Methyl-accepting transducer domains belong to the signalling part of bacterial chemoreceptors, and the target here is a domain-containing protein of that family from *Agathobacter rectalis*. The chosen site is a long, entirely helical surface. Valine, isoleucine, leucine, alanine and phenylalanine form greasy patches along it, with acids, bases and small polar residues scattered between them. This is the chemical problem: a binder must cover the greasy patches while giving the nearby charges and hydrogen-bonding groups suitable partners. The binder is a 94-residue minibinder that meets the target with its second and third helices and the loop between them.

The structures and the outcomes below all come from computation, not measurement, so real binding could differ.

Target sequence: MIMVGANSVLTTKVIRENTRKRFTEVAVAVEEIGNSMTLTLKALAEGKQDIERLASEVEASVDNGTEVTEKLEKALISIIRSI

Starting binder sequence, the first template: DNFHLSDDELDDLEAEVEGMNVSKAKKEFVKAAVEYIKNGKLFLKRLKKIIDAGMDSDELKNAYKVNKAKVRKLEKKLKETVAELKKEDAAAAQ

Computed backbone of the complex, before any changes:
Amino acid sequence: MIMVGANSVLTTKVIRENTRKRFTEVAVAVEEIGNSMTLTLKALAEGKQDIERLASEVEASVDNGTEVTEKLEKALISIIRSI
Amino acid sequence: DNFHLSDDELDDLEAEVEGMNVSKAKKEFVKAAVEYIKNGKLFLKRLKKIIDAGMDSDELKNAYKVNKAKVRKLEKKLKETVAELKKEDAAAAQ
């Protein structure tokens, strides 16, 4: 059994607020990487007929990142709504 | 090589969260974040192959450095998130 006082309720609320903030920060960091990877792919595409095979491999990483980002965003929405 | 977490350490983080008393959505989020970091590392490995093959423009070298720093930042943010989840898990056990 746990004794729930006013301090315990406030501490739990603060932990939940901090956790929510951390998940949001991770999602922002993911979006920043996605943007940077897309710009990198654009730079590769501009410079190269001789690197098309290697650029296809980089493109696969960008595409997979987009797919994983969608999973992250879906989970984040559920986290925010379940408070 | 210069990352905060090896792939084994990322798997350990994911397994740690899977064992917590936290929501399914939070577990799924961490799983996706681990997957994303692994994808970022693979992206960097592929980009480095292009640079090493002689396509070593200043723009591509800078892109490698910038993306690596961003992946390292994400690793740090994920570690911080897991640390915060441990606090939530401990509170739920009371």
């Amino acid at each position: 059994m746990i004794m729930v006082g006013a301090n315990s309720v406030l501490t739990t609320k603060v932990i939940r607020e901090n956790t929510r903030k951390r998940f949001t920060e991770v999602a922002v960091a993911v979006e920043e990487i996605g943007n940077s990877m897309t710009l990198t792919l654009k730079a590769l595409a501009e410079g190269k007929q001789d690197i098309e095979r290697l650029a296809s491999e980089v493109e696969a990483s960008v595409d997979n990142g987009t797919e994983v980002t969608e999973k992250l965003e879906k989970a984040l929405i559920s986290i925010i709504r379940s408070i | 090589d210069n990352f905060h977490l090896s792939d084994d350490e990322l798997d350990d983080l994911e397994a740690e969260v899977e064992g917590m008393n936290v929501s399914k959505a939070k577990k799924e989020f961490v799983k996706a974040a681990v997957e994303y970091i692994k994808n970022g590392k693979l992206f960097l490995k592929r980009l480095k192959k292009i640079i090493d093959a002689g396509m070593d423009s200043d723009e591509l070298k800078n892109a490698y450095k910038v993306n690596k720093a961003k992946v390292r930042k994400l690793e740090k943010k994920l570690k911080e998130t897991v640390a915060e989840l441990k606090k939530e898990d401990a509170a739920a056990a009371q």

## Candidate 1: positions 50, 63 and 87

Three swaps came together: isoleucine 50 to tyrosine on helix 2, and alanine 63 to leucine and lysine 87 to tyrosine on helix 3. Predicted affinity was essentially unchanged, so the template stayed as it was. Ile50 had lain against target Leu44, Ile51 and Leu54. Tyr50 kept those neighbors, added target Ala55, and hydrogen-bonded to the backbone of target Leu44. Leu63 still met target Thr40, and Tyr87 still met target Ile15. Small contacts were lost elsewhere, including one between binder Leu47 and target Leu44, which may have offset the gains.

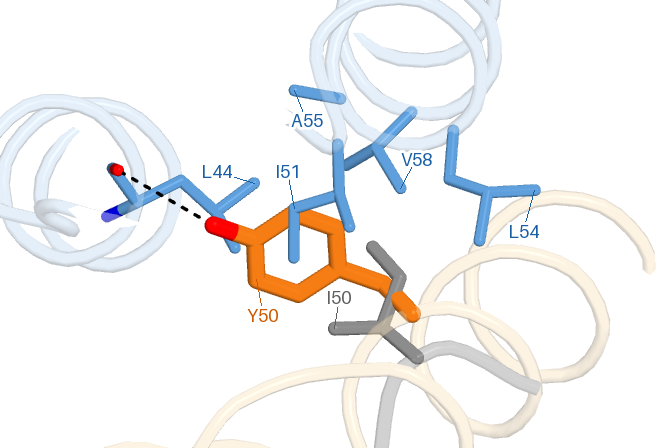
Isoleucine 50 to tyrosine, with the old side chain in gray, the new one in orange, and target residues Leu44, Ile51, Leu54, Ala55 and Val58 in blue. Each close-up shows one of several predicted models, with close polar atoms joined by dashes; the text goes by what most predictions agree on, which may be fewer bonds.

## Candidate 2: positions 28 and 74

Glutamate 28 to valine, on helix 2, was paired with leucine 74 to tyrosine, on helix 3. The pair was predicted to bind worse, and the template was kept. Glu28 had made only slight contact with target Ala75. Leu74 had filled a greasy pocket of target Val26, Ala29, Val30 and Ile33. The model gave no trustworthy placement for either new side chain, so their contacts cannot be compared. Tyrosine's polar hydroxyl may have suited the pocket poorly, but the pair does not show which swap mattered.

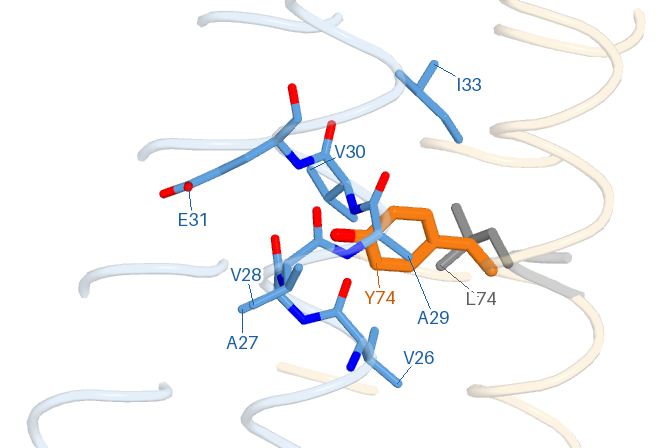
Leucine 74 to tyrosine, laid onto the earlier design's pose, near target residues Val26, Ala29, Val30 and Ile33.

## Candidate 3: positions 50, 70 and 81

The swaps were isoleucine 50 to phenylalanine on helix 2, with lysine 70 to isoleucine and threonine 81 to isoleucine on helix 3. Together they were predicted to destabilize the complex, and the template did not change. Lys70 had rested near target Glu32, Ile33 and Ser36, while the side chain of Thr81 had hydrogen-bonded to the backbone of target Arg22. None of the three replacements was placed reliably. One possible cost was losing the positive charge of Lys70 beside target Glu32, though the swaps were not tested apart.

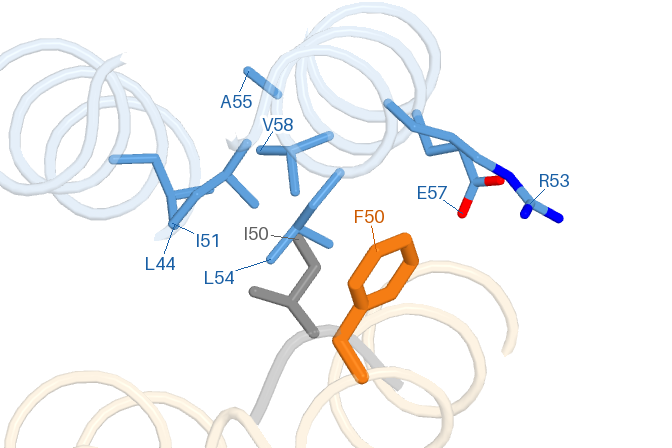
Isoleucine 50 to phenylalanine, near target residues Leu44, Ile51, Leu54 and Val58.

## Candidate 4: position 50

Here isoleucine 50 to arginine, on helix 2, was the only swap. Predicted affinity increased, and Arg50 entered the template. Ile50 had touched target Leu44, Ile51 and Leu54. Arg50 kept only Leu54 but formed a salt bridge with target Glu57, despite lying close to the like charge of target Arg53. Several greasy contacts nearby disappeared, so the likeliest source of the gain is the new pairing of opposite charges.

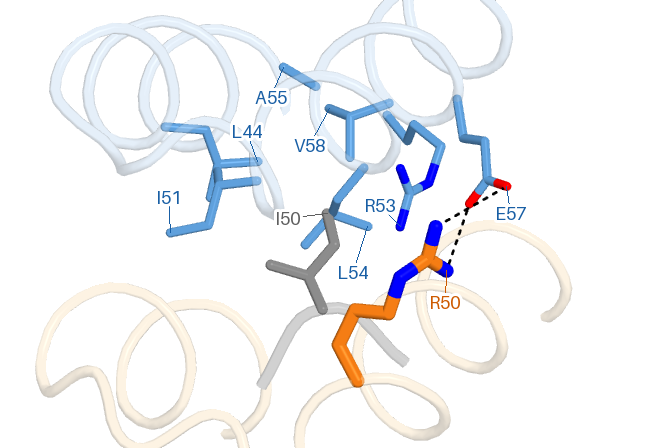
Isoleucine 50 to arginine, near target residues Arg53, Leu54 and Glu57.

## Candidate 5: position 43

Phenylalanine 43 to methionine, in the middle of helix 2, was tried alone. Predicted affinity barely moved, and the template kept Phe43. The phenylalanine had covered target Met37, Thr40, Val58 and Ser61; methionine held all of these but Thr40. Binder Arg46 also lost its hydrogen bonds to target Ser61 and the backbone of target Glu57. Methionine is greasy too, which probably explains why the swap was tolerated.

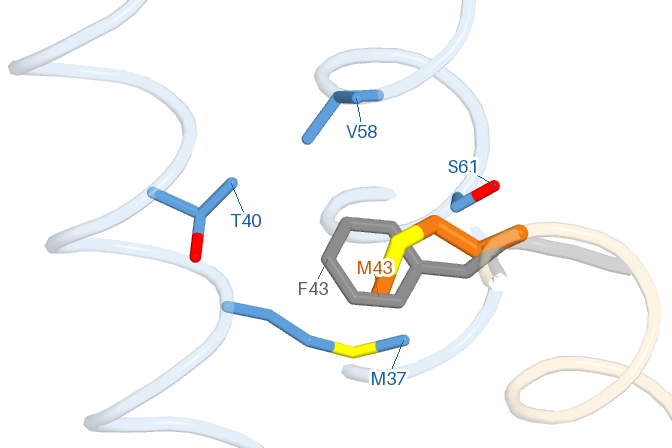
Phenylalanine 43 to methionine, near target residues Met37, Thr40, Val58 and Ser61.

## Candidate 6: positions 29, 85 and 91

Phenylalanine 29 to tryptophan, on helix 2, was combined with leucine 85 to glutamate and alanine 91 to leucine, on helix 3. This candidate was predicted to bind far worse, leaving the template untouched. Phe29 had sat among target Phe23, Val26, Leu72, Ala75, Leu76 and Ile79, Leu85 had lain against target Phe23, and Ala91 had only brushed target Ile15. The new side chains had no dependable positions. Tryptophan may be too large for so crowded a pocket, but any of the three swaps could have contributed.

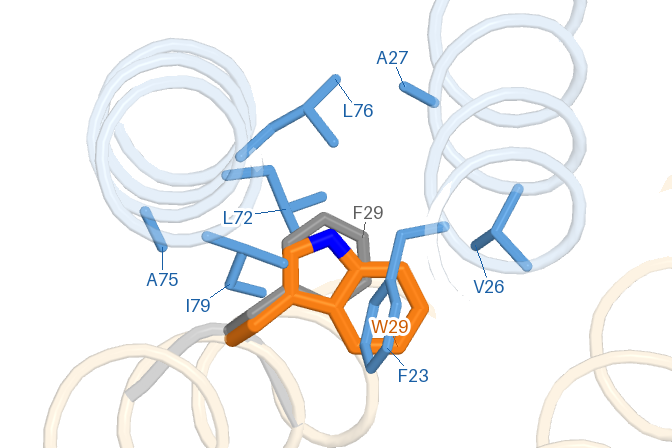
Phenylalanine 29 to tryptophan, near target residues Phe23, Val26, Leu72, Ala75, Leu76 and Ile79.

## Candidate 7: positions 29 and 39

Phenylalanine 29 to tryptophan returned, this time with asparagine 39 to leucine, also on helix 2. Predicted affinity again fell sharply, and the template held. Asn39 had hydrogen-bonded to target Asn64 and to the backbone of target Ser61. Neither replacement was confidently placed. Leucine's side chain cannot form hydrogen bonds, a plausible part of the loss, but the effect cannot be divided between the two swaps.

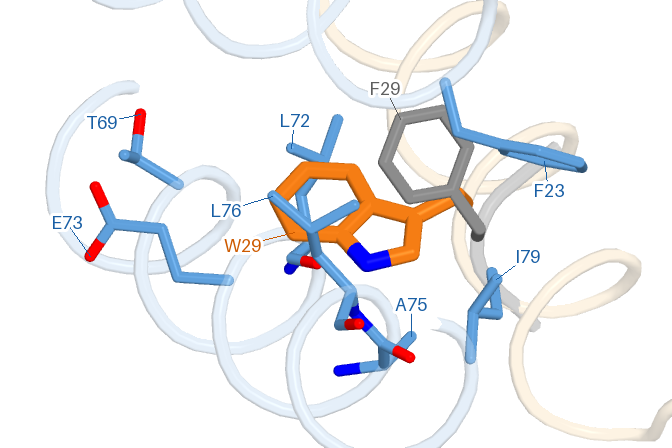
Phenylalanine 29 to tryptophan, laid onto the earlier design's pose, near target residues Phe23, Leu72, Ala75, Leu76 and Ile79.

## Candidate 8: positions 33 and 70

Alanine 33 to tyrosine, on helix 2, joined lysine 70 to phenylalanine, on helix 3. The complex was predicted to be strongly destabilized, so neither swap was carried forward. Ala33 had lightly grazed target Val26 and Leu72, and Lys70 had rested against target Ile33 and Ser36. The model was unsure where both new rings belonged. Tyrosine is much bulkier than alanine, which may have strained the close approach there, although the phenylalanine could equally be involved.

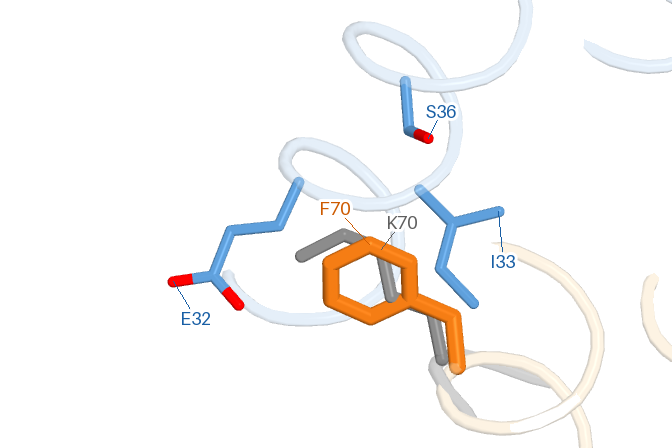
Lysine 70 to phenylalanine, near target residues Glu32, Ile33 and Ser36.

## Candidate 9: positions 73 and 80

Both swaps lay on helix 3: lysine 73 to asparagine and glutamate 80 to aspartate. Predicted affinity stayed about level, and the template was retained. Lys73 had formed a salt bridge with target Glu32, which the neutral Asn73 gave up for a faint touch on target Ala29. Asp80 kept Glu80's salt bridge with target Arg22 and no longer crowded the like charge of target Glu25. That relief may have balanced the lost pairing at 73.

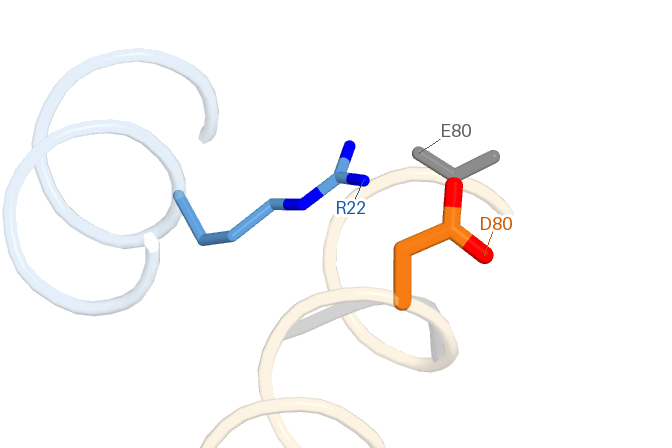
Glutamate 80 to aspartate, near target residue Arg22.

## Candidate 10: positions 80 and 85

Glutamate 80 to aspartate was tried again, now with leucine 85 to glutamine one helical turn or so further along helix 3. The prediction showed no clear change, and the template remained. This time Asp80 held no lasting contact with the target, and Gln85 had a weaker hold on target Phe23 than Leu85 had. Binder Asn67 and Thr81 each lost a hydrogen bond, while binder Ala25 gained contact with target Ile79. These contacts do not explain why the overall result held steady.

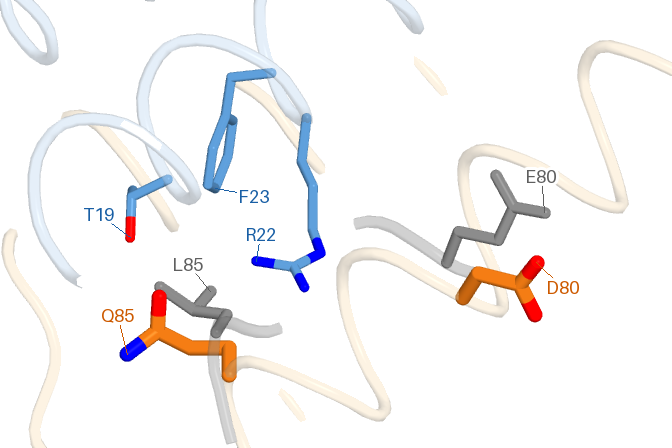
Glutamate 80 to aspartate and leucine 85 to glutamine, near target residues Thr19, Arg22 and Phe23.

## Candidate 11: positions 46 and 78

Arginine 46 to alanine, on helix 2, came with leucine 78 to histidine, on helix 3. Predicted affinity was nearly the same, and the template kept both original residues. Arg46 had hydrogen-bonded to target Ser61 and to the backbone of target Glu57; Ala46 made only light contact in that area. Position 78 grazed target Val26 before and after. The salt bridge to target Glu57 passed from binder Arg50 to binder Lys49, so a positive partner for that acid remained, which may have softened the loss.

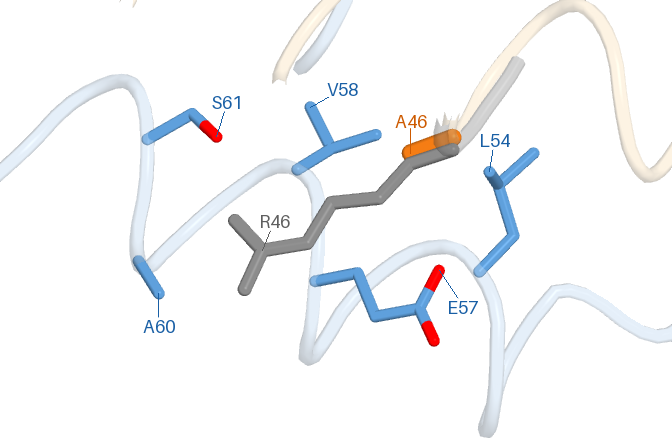
Arginine 46 to alanine, near target residues Leu54, Glu57, Val58 and Ser61.

## Candidate 12: position 67

Asparagine 67 to glutamate, on helix 3, stood alone. It was predicted to bind worse, and Asn67 stayed in the template. Asn67 had hydrogen-bonded to target Ser36 and Thr40; Glu67 kept the bond to Ser36 but lost the one to Thr40. Nearby, binder Ala63 lost its contact with target Thr40 and binder Lys70 its contact with target Ser36. A likely reason is that a charged acid is costlier to bring out of water than a neutral amide.

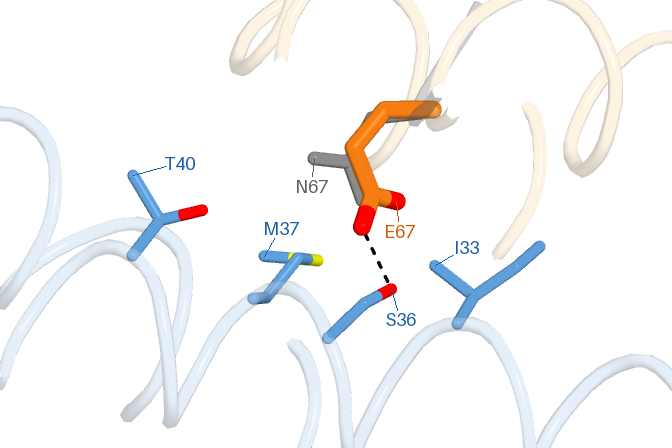
Asparagine 67 to glutamate, near target residues Ile33, Ser36, Met37 and Thr40.

## Candidate 13: positions 32 and 84

Alanine 32 to leucine, on helix 2, was paired with glutamate 84 to tryptophan, on helix 3. The pair was predicted to bind better, and both swaps joined Arg50 in the template. Ala32 had met only target Leu72; Leu32 also reached target Val68 and Lys71. Trp84 kept Glu84's neighbors, target Asn18, Thr19 and Arg22, and added Ile15, while the binder's backbone at 84 hydrogen-bonded to target Thr19. A salt bridge between binder Glu35 and target Lys71 was lost. Greater greasy coverage probably outweighed it, but the two swaps' shares are unknown.

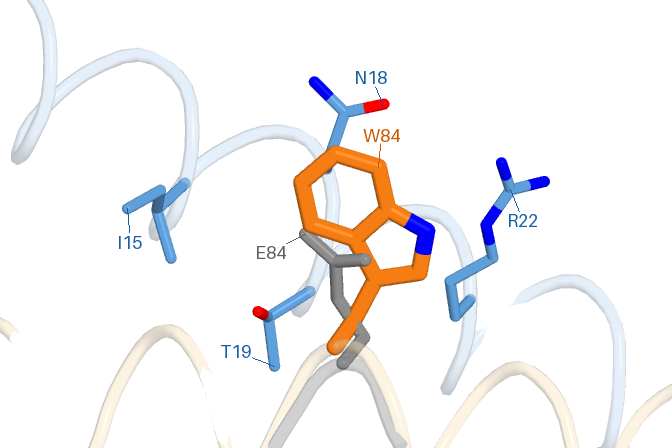
Glutamate 84 to tryptophan, near target residues Ile15, Asn18, Thr19 and Arg22.

## Candidate 14: position 74

Leucine 74 to tyrosine, seen earlier in a pair, was now the sole swap on helix 3. Predicted affinity dropped sharply, and the template kept Leu74. Tyr74 was placed this time, against the same target residues as before: Val26, Ala29, Val30 and Ile33. The contact list therefore does not account for the loss. The polar hydroxyl in such a greasy pocket is a reasonable suspect.

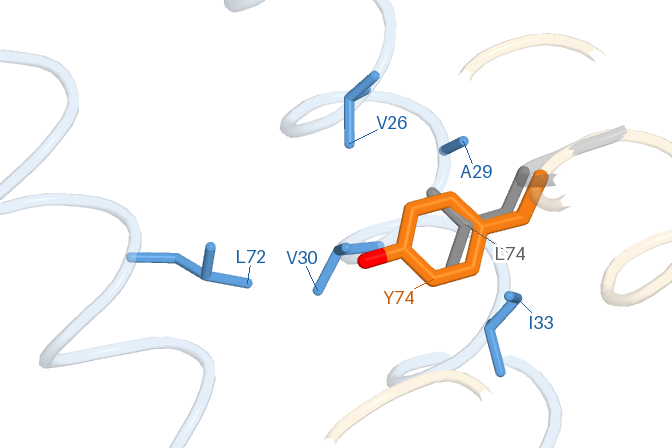
Leucine 74 to tyrosine, near target residues Val26, Ala29, Val30 and Ile33.

## Candidate 15: positions 36, 50 and 67

Tyrosine 36 to arginine and arginine 50 to leucine, on helix 2, accompanied asparagine 67 to histidine, on helix 3. The trio was predicted to bind far worse, and the template was unchanged. Tyr36 had hydrogen-bonded to the backbones of target Val30 and Gly34; Arg36 bonded instead to target Thr69 and the backbone of Gly65. Leu50 regained target Leu44 and Ile51 but gave up the salt bridge with target Glu57. His67 kept a hydrogen bond to target Ser36 and lost the one to Thr40. Losing the charge pairing at 50 may have hurt, though no swap can be singled out.

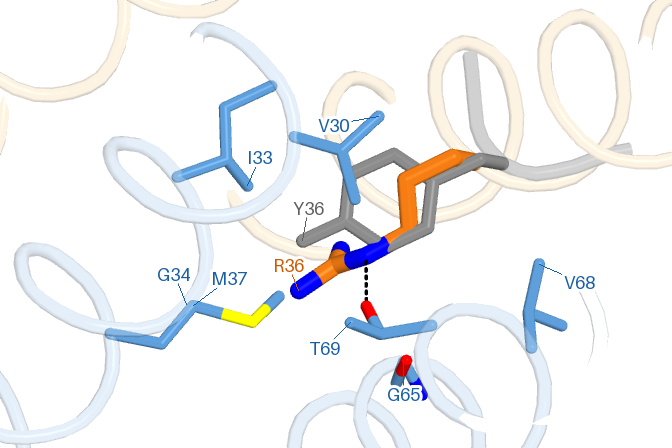
Tyrosine 36 to arginine, near target residues Val30, Ile33, Gly34, Gly65, Val68 and Thr69.

## Candidate 16: positions 53, 59 and 80

Alanine 53 to glutamate, near the end of helix 2, was combined with glutamate 59 to valine and glutamate 80 to aspartate, on helix 3. Predicted affinity increased greatly, and all three swaps entered the template. Position 53 had no steady target contact before or after. Glu59 had none either, whereas Val59 lay against target Ala43. Asp80 no longer sat close to the like charge of target Glu25. Matching greasy valine to alanine may have helped, but these modest changes do not explain so large a gain, and credit cannot be assigned.

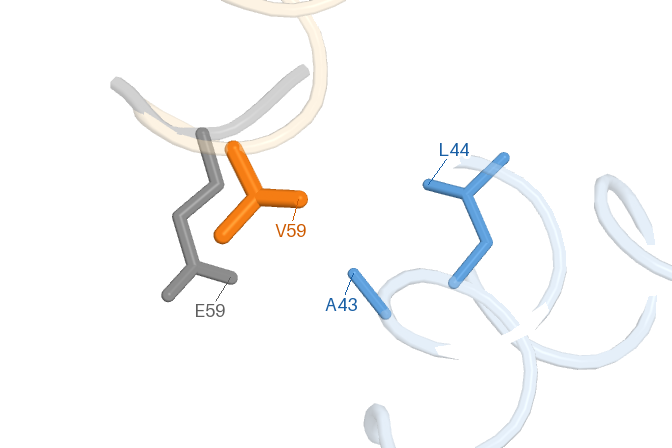
Glutamate 59 to valine, near target residues Ala43 and Leu44.

## Candidate 17: positions 25 and 43

Two helix 2 swaps, alanine 25 to tryptophan and phenylalanine 43 to tyrosine, were tried together. They were predicted to bind much worse, and the template was kept. Ala25 had lightly touched target Ala75, Ser78 and Ile79; Trp25 pressed against the first two. Tyr43 gained a hydrogen bond to target Thr40 but lost contact with target Val62. Tryptophan's bulk in place of a small alanine may have disturbed the fit, yet the tyrosine cannot be excluded.

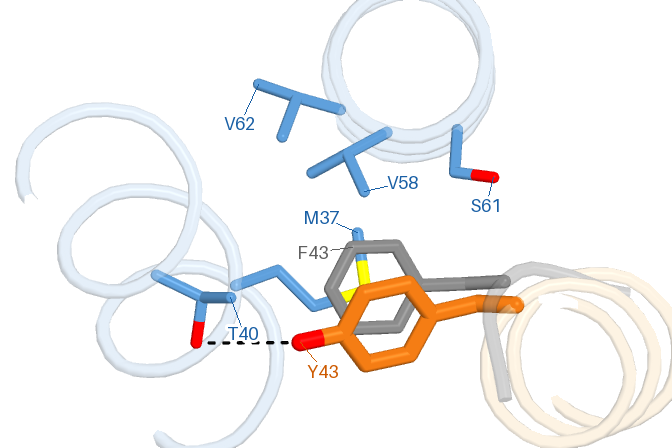
Phenylalanine 43 to tyrosine, near target residues Met37, Thr40, Val58, Ser61 and Val62.

## Candidate 18: positions 25 and 87

Alanine 25 to methionine, on helix 2, was joined by lysine 87 to tryptophan, near the end of helix 3. Predicted affinity hardly changed, so the template stood. Met25 made firmer contact with target Ala75 and Ser78 than Ala25 had. Trp87, however, held no steady contact, whereas Lys87 had lain against target Ile15. The gain at one end and the loss at the other may have cancelled.

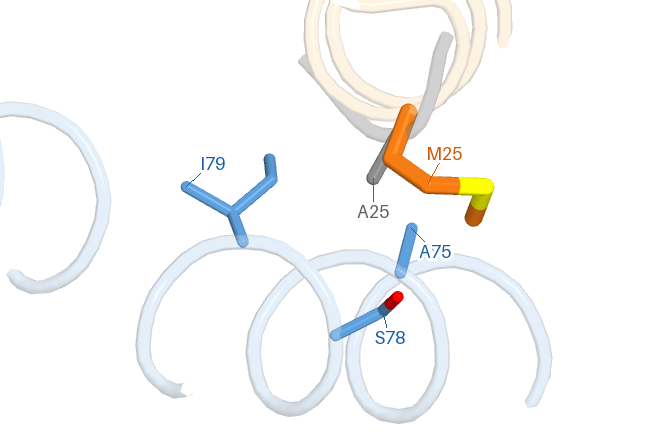
Alanine 25 to methionine, near target residues Ala75, Ser78 and Ile79.

## The final design

The best design was the template set by candidate 16. It carried six swaps relative to the start: alanine 32 to leucine, isoleucine 50 to arginine, alanine 53 to glutamate, glutamate 59 to valine, glutamate 80 to aspartate and glutamate 84 to tryptophan. It was predicted to bind far better than the starting design.

Final binder sequence: DNFHLSDDELDDLEAEVEGMNVSKAKKEFVKLAVEYIKNGKLFLKRLKKRIDEGMDSDVLKNAYKVNKAKVRKLEKKLKDTVAWLKKEDAAAAQ

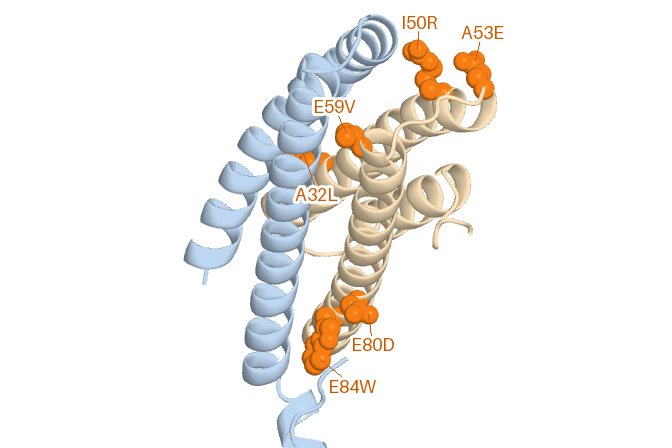
The whole final complex, with the target in pale blue, the binder in pale orange, and the side chains that differ from the start as orange spheres.

## What this target wants from a binder

The predictions favor a greasy core along helices 2 and 3. Leucine at 74 is the clearest case, since tyrosine there was harmful on its own. Phenylalanine at 29 looks worth keeping: both candidates with tryptophan there fell sharply, though each carried other swaps. Position 43 accepted methionine alone. Leucine at 32, valine at 59 and tryptophan at 84 came with gains, but only in combinations.

Around that core, polar groups need specific partners. Arginine at 50, facing target Glu57, has the strongest support because it helped alone. Asparagine at 67 suits target Ser36 and Thr40, and a negative charge there is best avoided. Tyrosine 36 and asparagine 39 hydrogen-bond to the target, and the candidates that replaced them did badly, though never through those swaps alone. Lysine at 70 is similarly a cautious choice, as greasy replacements appeared only in losing combinations.

Some positions seem more forgiving. Swaps at 46, 73 and 87 appeared in candidates with little predicted change, so their contacts may matter less, although compensation by partner swaps is possible. Position 25 tolerated methionine in one pair, while tryptophan appeared in a pair that fared much worse. Overall, the predictions favor filling greasy patches without overcrowding them, pairing opposite charges, and keeping unneeded polar groups out of the core.